# Side-chain swaps in a nanobody against an ABM domain-containing protein

An arginine on a surface loop of the target, an ABM domain-containing protein, meets three consecutive residues of the starting nanobody's third binding loop, CDR3. The rest of the site spans helices and strands, mixing further arginines with hydrophobic side chains. All structures and outcomes here are computed, and none comes from an assay.

Target sequence: MNRKAIEMYVVRRWYKTKPGEARRVATLVHRQAQAYHEAGQRGEFRVSYNSYTLPGDQDVVCLEWTDKTLETPTREGHTLPSEALKLGGEVRKLIESQRIEFLELLTIEKFQE

Starting nanobody (VHH, 122 residues): QVQLQESGGGLVQPGGSLTLSCAASGYTFSLYASGWFRQAPGKENEGVAAISKRGGGTTYADSVKGRFTISRDNAKDTVYLRMNSLKPEDTAIYYCASGYDNILDESEYDYWGQGTQVTVSS

Here is the predicted structure of the unmutated complex.
Amino acid sequence: MNRKAIEMYVVRRWYKTKPGEARRVATLVHRQAQAYHEAGQRGEFRVSYNSYTLPGDQDVVCLEWTDKTLETPTREGHTLPSEALKLGGEVRKLIESQRIEFLELLTIEKFQE
Amino acid sequence: QVQLQESGGGLVQPGGSLTLSCAASGYTFSLYASGWFRQAPGKENEGVAAISKRGGGTTYADSVKGRFTISRDNAKDTVYLRMNSLKPEDTAIYYCASGYDNILDESEYDYWGQGTQVTVSS
Repeated sequence: MNRKAIEMYVVRRWYKTKPGEARRVATLVHRQAQAYHEAGQRGEFRVSYNSYTLPGDQDVVCLEWTDKTLETPTREGHTLPSEALKLGGEVRKLIESQRIEFLELLTIEKFQE
Repeated sequence: QVQLQESGGGLVQPGGSLTLSCAASGYTFSLYASGWFRQAPGKENEGVAAISKRGGGTTYADSVKGRFTISRDNAKDTVYLRMNSLKPEDTAIYYCASGYDNILDESEYDYWGQGTQVTVSS
């Protein structure tokens, strides 16, 4: 196993949507993340939401991915996918706020006995 | 609480220079990419420059390449935008932002400052 390939971090972006918009925002967020993924700029991800059908905070969307290093490469000469930019603009019209959180993945070698 | 505070804006003549600063607090600034965005009257928000968390990666909008330089000082929790050869079309409110990646897409930035006005009058 290549040690550099082991995921080390979990990254979550939370969106607080306008009332009733959670599923629509989740759809747009998924399509945006997929466009970046297909452009080689984002790894595997998943999107979840709560729209008045589950306990907890309502009108929320979570975009989640894992990362090995949290390092960002130099982006010289790269064109951003125009579809991802357009979808991001649509998301911003339907949310009240967003935030990001970072967690370290607990692996066996990090156990504290 | 996460806070980003821009400073250094003002009125400048065409061809002049300004350096904007953005002081961060309430989070671990050195773990985030930073960017500068601007919004001119009646226009959409536009990415200007972004820098990776360690400073090794930068991205610039084509309209500012060669004139603007983004930099950061992680010991002072501050990101800078040095603006040279300013033009009237650079007039805008400039916002600093923090996010996961040094991509010039405003939707990928999660924490935002209040903005500082830059006016280049001819």

Numbering is sequential along each chain and follows no antibody scheme. That loop arginine is the target's R75. Each trial alters the current lead, the best design so far, and is compared with it.

## Trial 1: K53R/N102D

The model suggests that K53R/N102D leaves affinity about where it was. In CDR2, arginine keeps the lysine's packing and backbone hydrogen bond with target L70. In CDR3, D102 gives up the asparagine's contacts with target R75 and hydrogen-bonds to T72, forming no salt bridge despite its charge. Neither swap is kept.

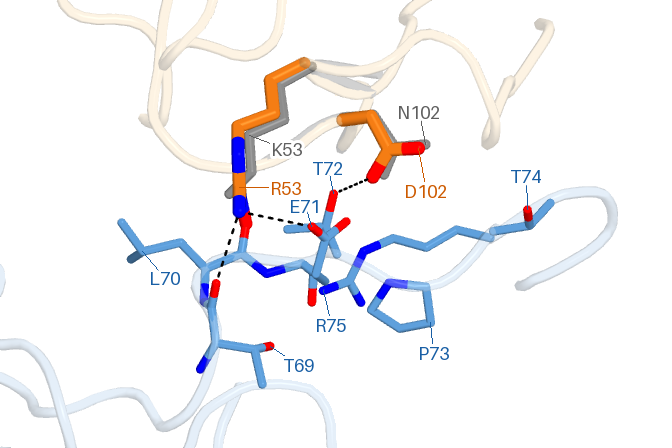
K53R and N102D near target L70, T72 and R75, with old side chains gray, new ones orange and target residues blue. These views use one predicted model apiece and draw its polar contacts as dashes; a bond that most other predictions lack is treated as absent in the text.

## Trial 2: D110N

For D110N, the predicted result is a loss. Binder D110, in CDR3, lies against the target's strands, forming a salt bridge with R13 and a hydrogen bond with Q98. Asparagine still packs on R99 and I100, but loses the Q98 bond and offers R13 only a hydrogen bond. Since the two side chains are similar in shape, the missing charge is the likely cause.

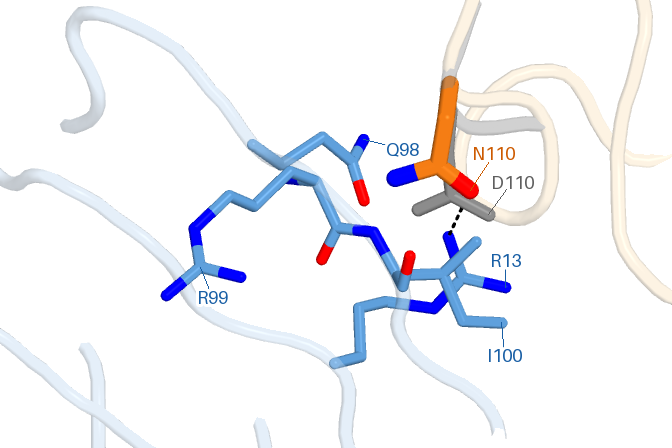
D110N beside target R13, Q98, R99 and I100.

## Trial 3: G57T/S107Q

Once G57T/S107Q is introduced, the nanobody becomes a weaker binder in the model. T57, in CDR2, makes no stable target contact. In CDR3, the longer Q107 gains a hydrogen bond to target Q98 and packing on V91, but loses the serine's bond to Q32 and packing on R92. Binder N102 also loses its bond to target R75. Either swap could be responsible.

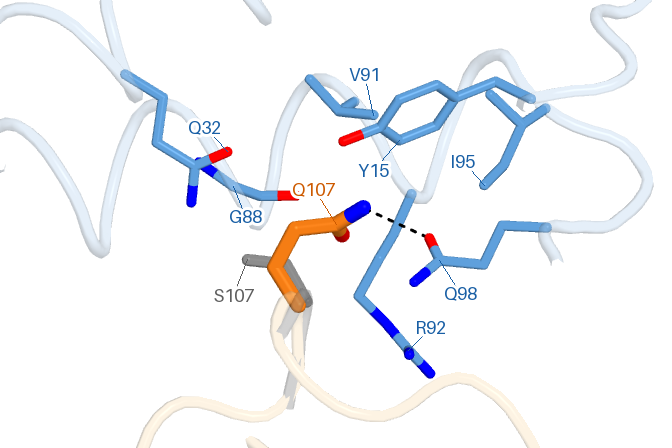
S107Q among target Q32, G88, V91, R92 and Q98.

## Trial 4: D110R

The D110R variant is expected to bind far less tightly than the current lead. The model cannot place it reliably, so its contacts are unknown. A positive charge beside target R13 and R99 would plausibly repel both.

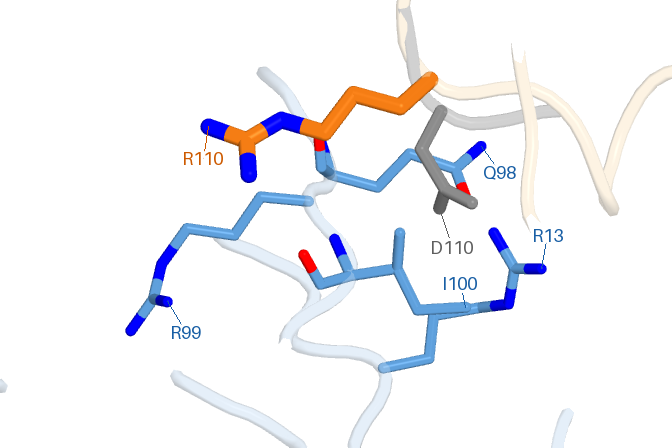
D110R with target R13, Q98, R99 and I100.

## Trial 5: Y100F

With Y100F in place, predicted binding is about the same. Removing this CDR3 hydroxyl ends the hydrogen bonds to target W65 and D67, while the ring still packs against the target's W65, I100 and F102 and trades V11 for L70. Binder N102 loses its bond to target R75. The ring appears to matter more than the hydroxyl, and the current lead keeps its tyrosine.

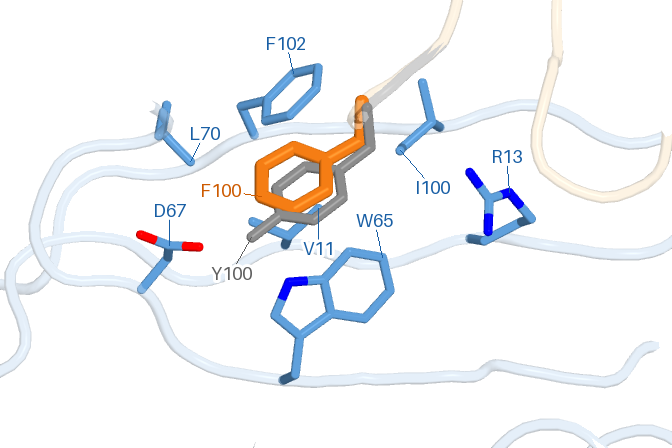
Y100F among target W65, D67, L70, I100 and F102.

## Trial 6: D110G

The model suggests that D110G leaves affinity far lower than before, and it yields no dependable complex. Glycine removes the side chain that engages target R13, Q98, R99 and I100, and may also loosen CDR3.

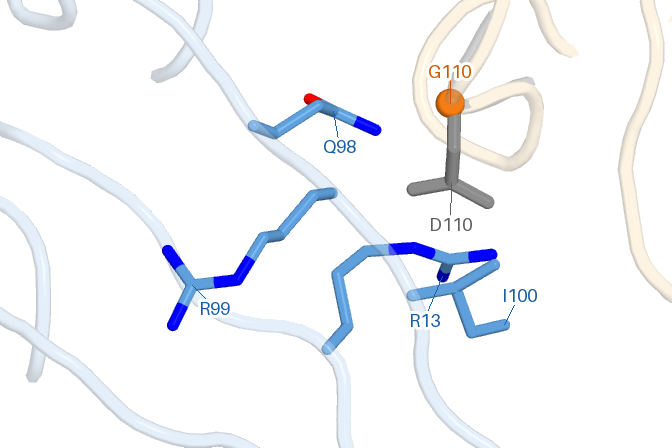
D110G laid onto the earlier design's pose, near target R13, Q98, R99 and I100.

## Trial 7: L104F/D105W

For L104F/D105W, the predicted result is a large loss. In the current lead's CDR3, L104 only grazes target L80 and L85, whereas D105 hydrogen-bonds to Q32 and Y36 on a target helix. Two bulky rings may crowd this surface, and tryptophan cannot accept hydrogen bonds as aspartate does. With no reliable pose and two simultaneous swaps, the cause remains open.

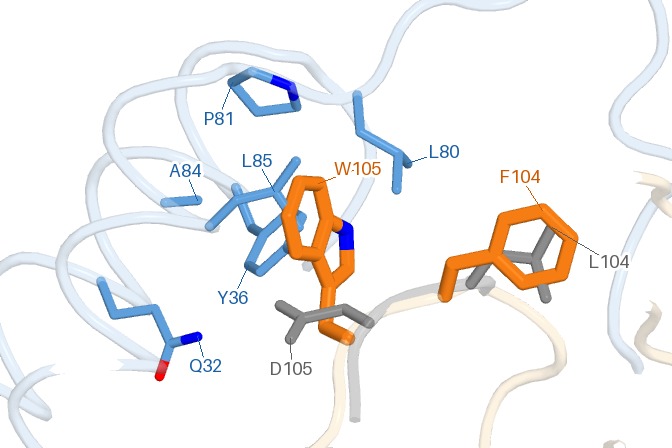
L104F and D105W laid onto the earlier design's pose, near target Q32, Y36, L80 and L85.

## Trial 8: G56S

Once G56S is introduced, predicted binding is neither tighter nor weaker. The CDR2 glycine's backbone hydrogen bond to target T74 gives way to glancing contacts with E71, T72 and T74, so that bond seems dispensable. The swap is not kept.

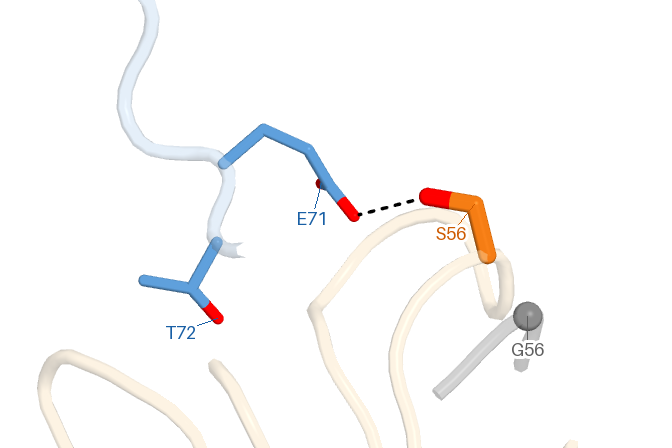
G56S beside target E71 and T72.

## Trial 9: G57S

The G57S variant is expected to bind about as tightly as the current lead. Where glycine only brushes target T74, serine hydrogen-bonds to the R75 backbone. Binder N102 loses its own bond to R75, which may offset the addition. The starting design remains the current lead.

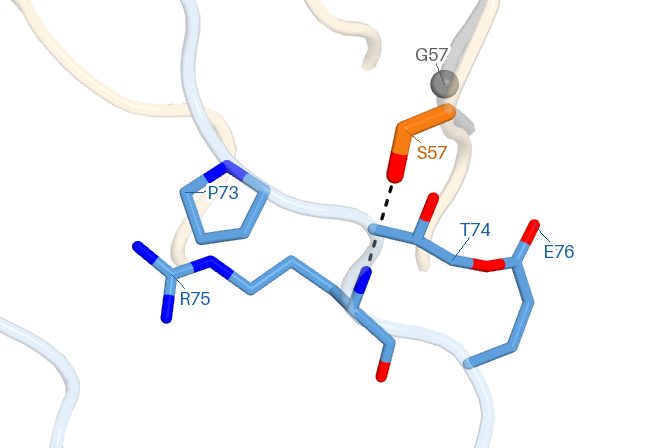
G57S along the target loop from P73 to E76.

## Trial 10: Y32M

With Y32M in place, the binder is predicted to bind better. The CDR1 tyrosine packs only on target F102, whereas methionine reaches both I100 and F102. Its flexible, nonpolar chain probably fits this hydrophobic strand surface more closely. The variant becomes the current lead.

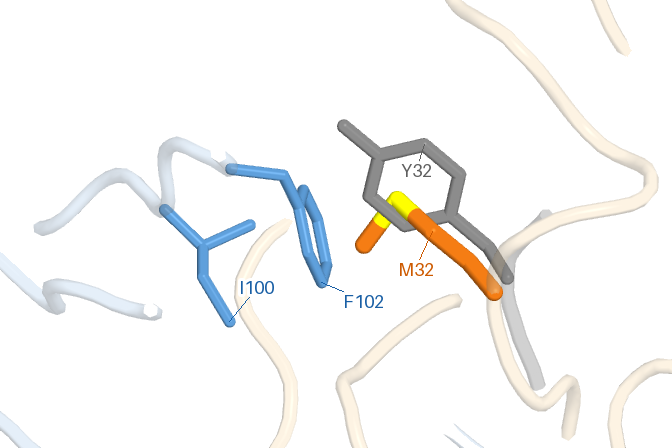
Y32M beside target I100 and F102.

## Trial 11: D110S

The model suggests that D110S leaves affinity far lower than before, with no trustworthy pose. Serine is polar but short and uncharged, and presumably cannot replace the aspartate's interactions around target R13.

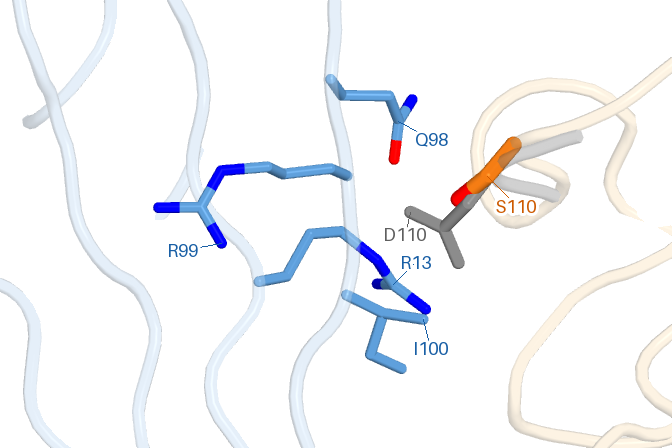
D110S with target R13, Q98, R99 and I100.

## Trial 12: R54K/N102Y

For R54K/N102Y, the predicted result is a gain. In CDR2, lysine keeps the salt bridge to target E71 but not the arginine's packing. Binder N102, which in the current lead hydrogen-bonds to target T72, becomes a tyrosine that packs on R75 and bonds to its backbone. Elsewhere, binder K53 loses packing on target L70, and binder Y100 its bond to target W65.

Aromatic rings often pack well against arginine, which may explain the gain, but neither swap is tested alone. Both are carried forward.

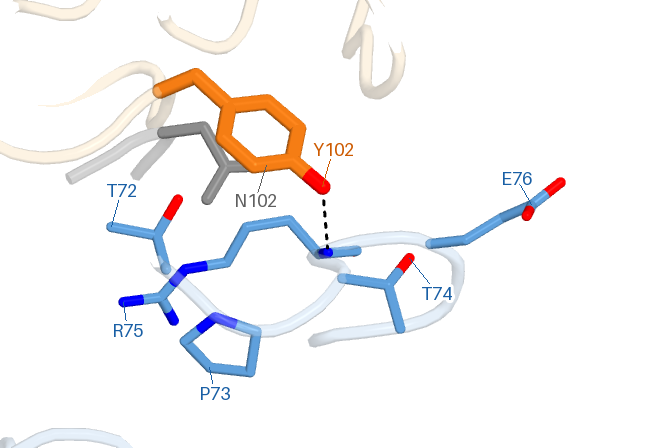
N102Y along the target loop from T72 to E76, including R75.

## Trial 13: Y102F/Y109W

Once Y102F/Y109W is introduced, modelled binding is essentially unchanged. The binder's new phenylalanine lacks the hydrogen bond to target R75 but packs along T72 to R75, so broader ring contact may compensate. Further along CDR3, W109 keeps the bond to target Q98, which uses the backbone and needs no particular side chain. Neither swap is kept.

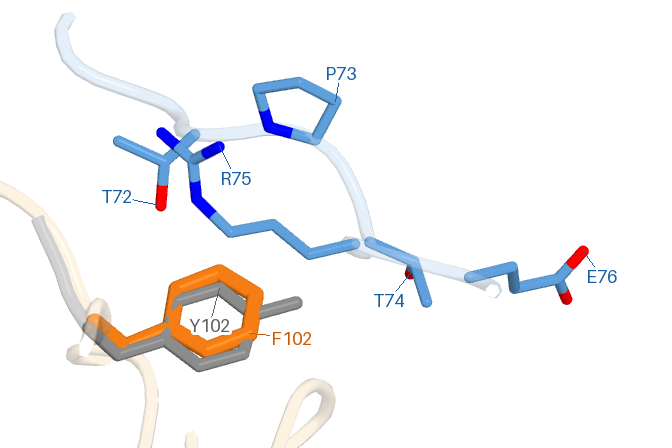
Y102F along the target loop from T72 to E76.

## Trial 14: K53R

The K53R variant is expected to bind about as tightly as the current lead. Arginine retains the hydrogen bond to the target's L70 backbone and restores packing on that residue. Either long, basic side chain seems adequate, and lysine stays.

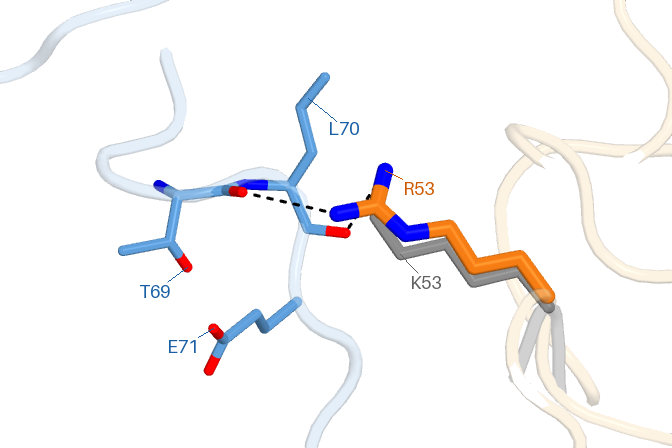
K53R beside target T69, L70 and E71.

## Trial 15: D110E

With D110E in place, the binder is predicted to bind better. Glutamate keeps the negative charge and adds one methylene. It packs on target Q98 and R99 and hydrogen-bonds to the I100 backbone, but loses the R13 salt bridge and the Q98 bond.

The wider interface shifts too. Binder E44, in the framework, forms a salt bridge with target K93, and binder T59 packs on target R75. Binder Y100 exchanges contacts with target W65 and D67 for a bond to the L70 backbone, while binder E108 loses its backbone bond to target R13.

Across all swaps at position 110, the predictions point to a need for negative charge near the target's arginines, though not for that particular salt bridge. D110E joins the current lead.

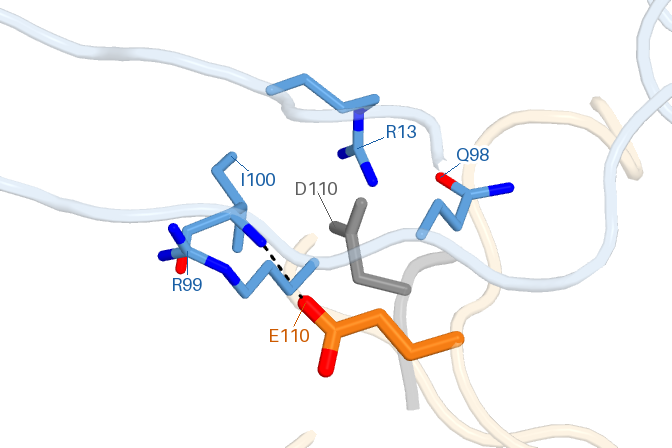
D110E beside target R13, Q98, R99 and I100.

## Trial 16: T59S/I103L

The model suggests that T59S/I103L leaves affinity far lower than before. In CDR2, T59 packs on target R75 and bonds to its backbone, whereas serine hardly reaches it. In CDR3, leucine keeps the isoleucine's packing on target R75 and L80 but loses Y36. Binder Y100 and D101 lose contact with target T72 as binder Y102 gains it, and Y100 loses its bond to target L70. Both swaps remove a β-branched side chain, suggesting a shape-sensitive fit, but their effects cannot be separated.

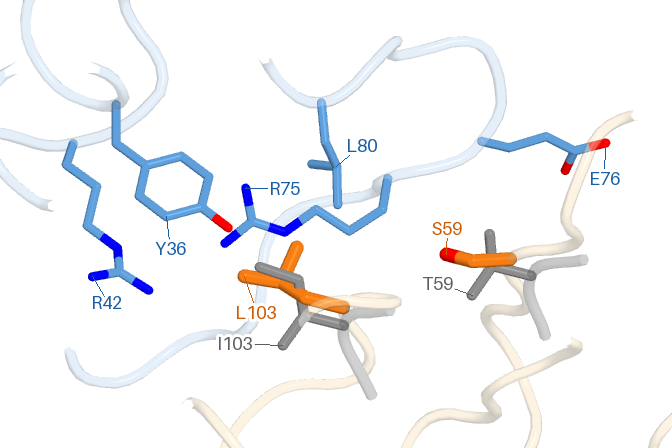
T59S and I103L near target Y36, R75 and L80.

## Trial 17: E108R/Y109S

For E108R/Y109S, the predicted result is a large loss. Binder E108, in CDR3, forms salt bridges with target R13 and R42, and arginine instead brings a like charge close to both. S109 makes a backbone bond to target Q98, which the current lead's tyrosine only skims. Binder E110 gains a salt bridge to target R13, but several contacts with the target's T72 and R75 disappear. Repulsion is the likeliest explanation, although Y109S may contribute. Neither swap is kept.

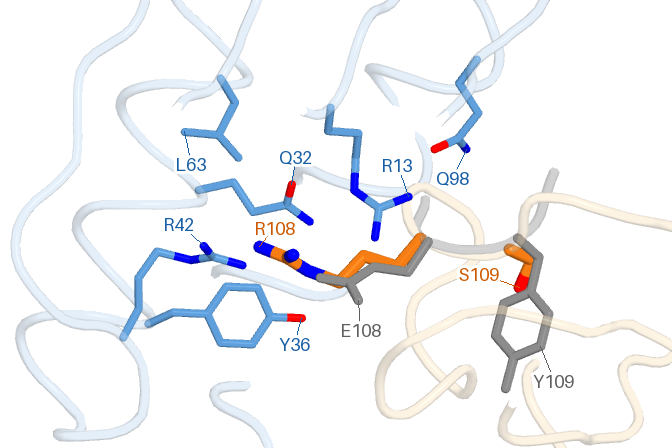
E108R and Y109S near target R13, R42 and Q98.

## Best design and the target's preferences

The best design carries Y32M/R54K/N102Y/D110E. It is predicted to bind far better than the start, and its interface is modelled with confidence.

Final sequence: QVQLQESGGGLVQPGGSLTLSCAASGYTFSLMASGWFRQAPGKENEGVAAISKKGGGTTYADSVKGRFTISRDNAKDTVYLRMNSLKPEDTAIYYCASGYDYILDESEYEYWGQGTQVTVSS

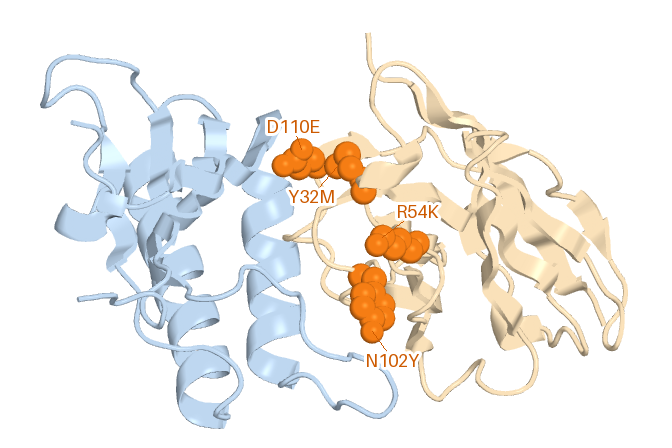
The final complex, with the target pale blue, the binder pale orange and side chains that differ from the start as orange spheres.

The predictions favor an acidic CDR3 against this arginine-rich site. Binder D101 pairs with target R75, E106 with R92, and E108 with R13 and R42. Position 110 does best with glutamate, followed by aspartate.

They also favor close packing around target R75, supplied by binder T59, I103 and an aromatic ring at 102. A second ring at binder position 100 covers the target's I100 and F102, and neither ring appears to need a hydroxyl. Compact, polar D105 and S107 hydrogen-bond to target Q32. Methionine is preferred to tyrosine at binder position 32, although M32, like K54, shows no clear contact in the final model.

The predictions argue against neutral or positive residues at binder position 110. On the weaker evidence of paired swaps, they also disfavor positive charge at 108, bulky rings at 104 and 105, a longer side chain at 107, and reshaping T59 and I103. Conservative swaps at 53, 56 and 57 are tolerated but bring no predicted gain.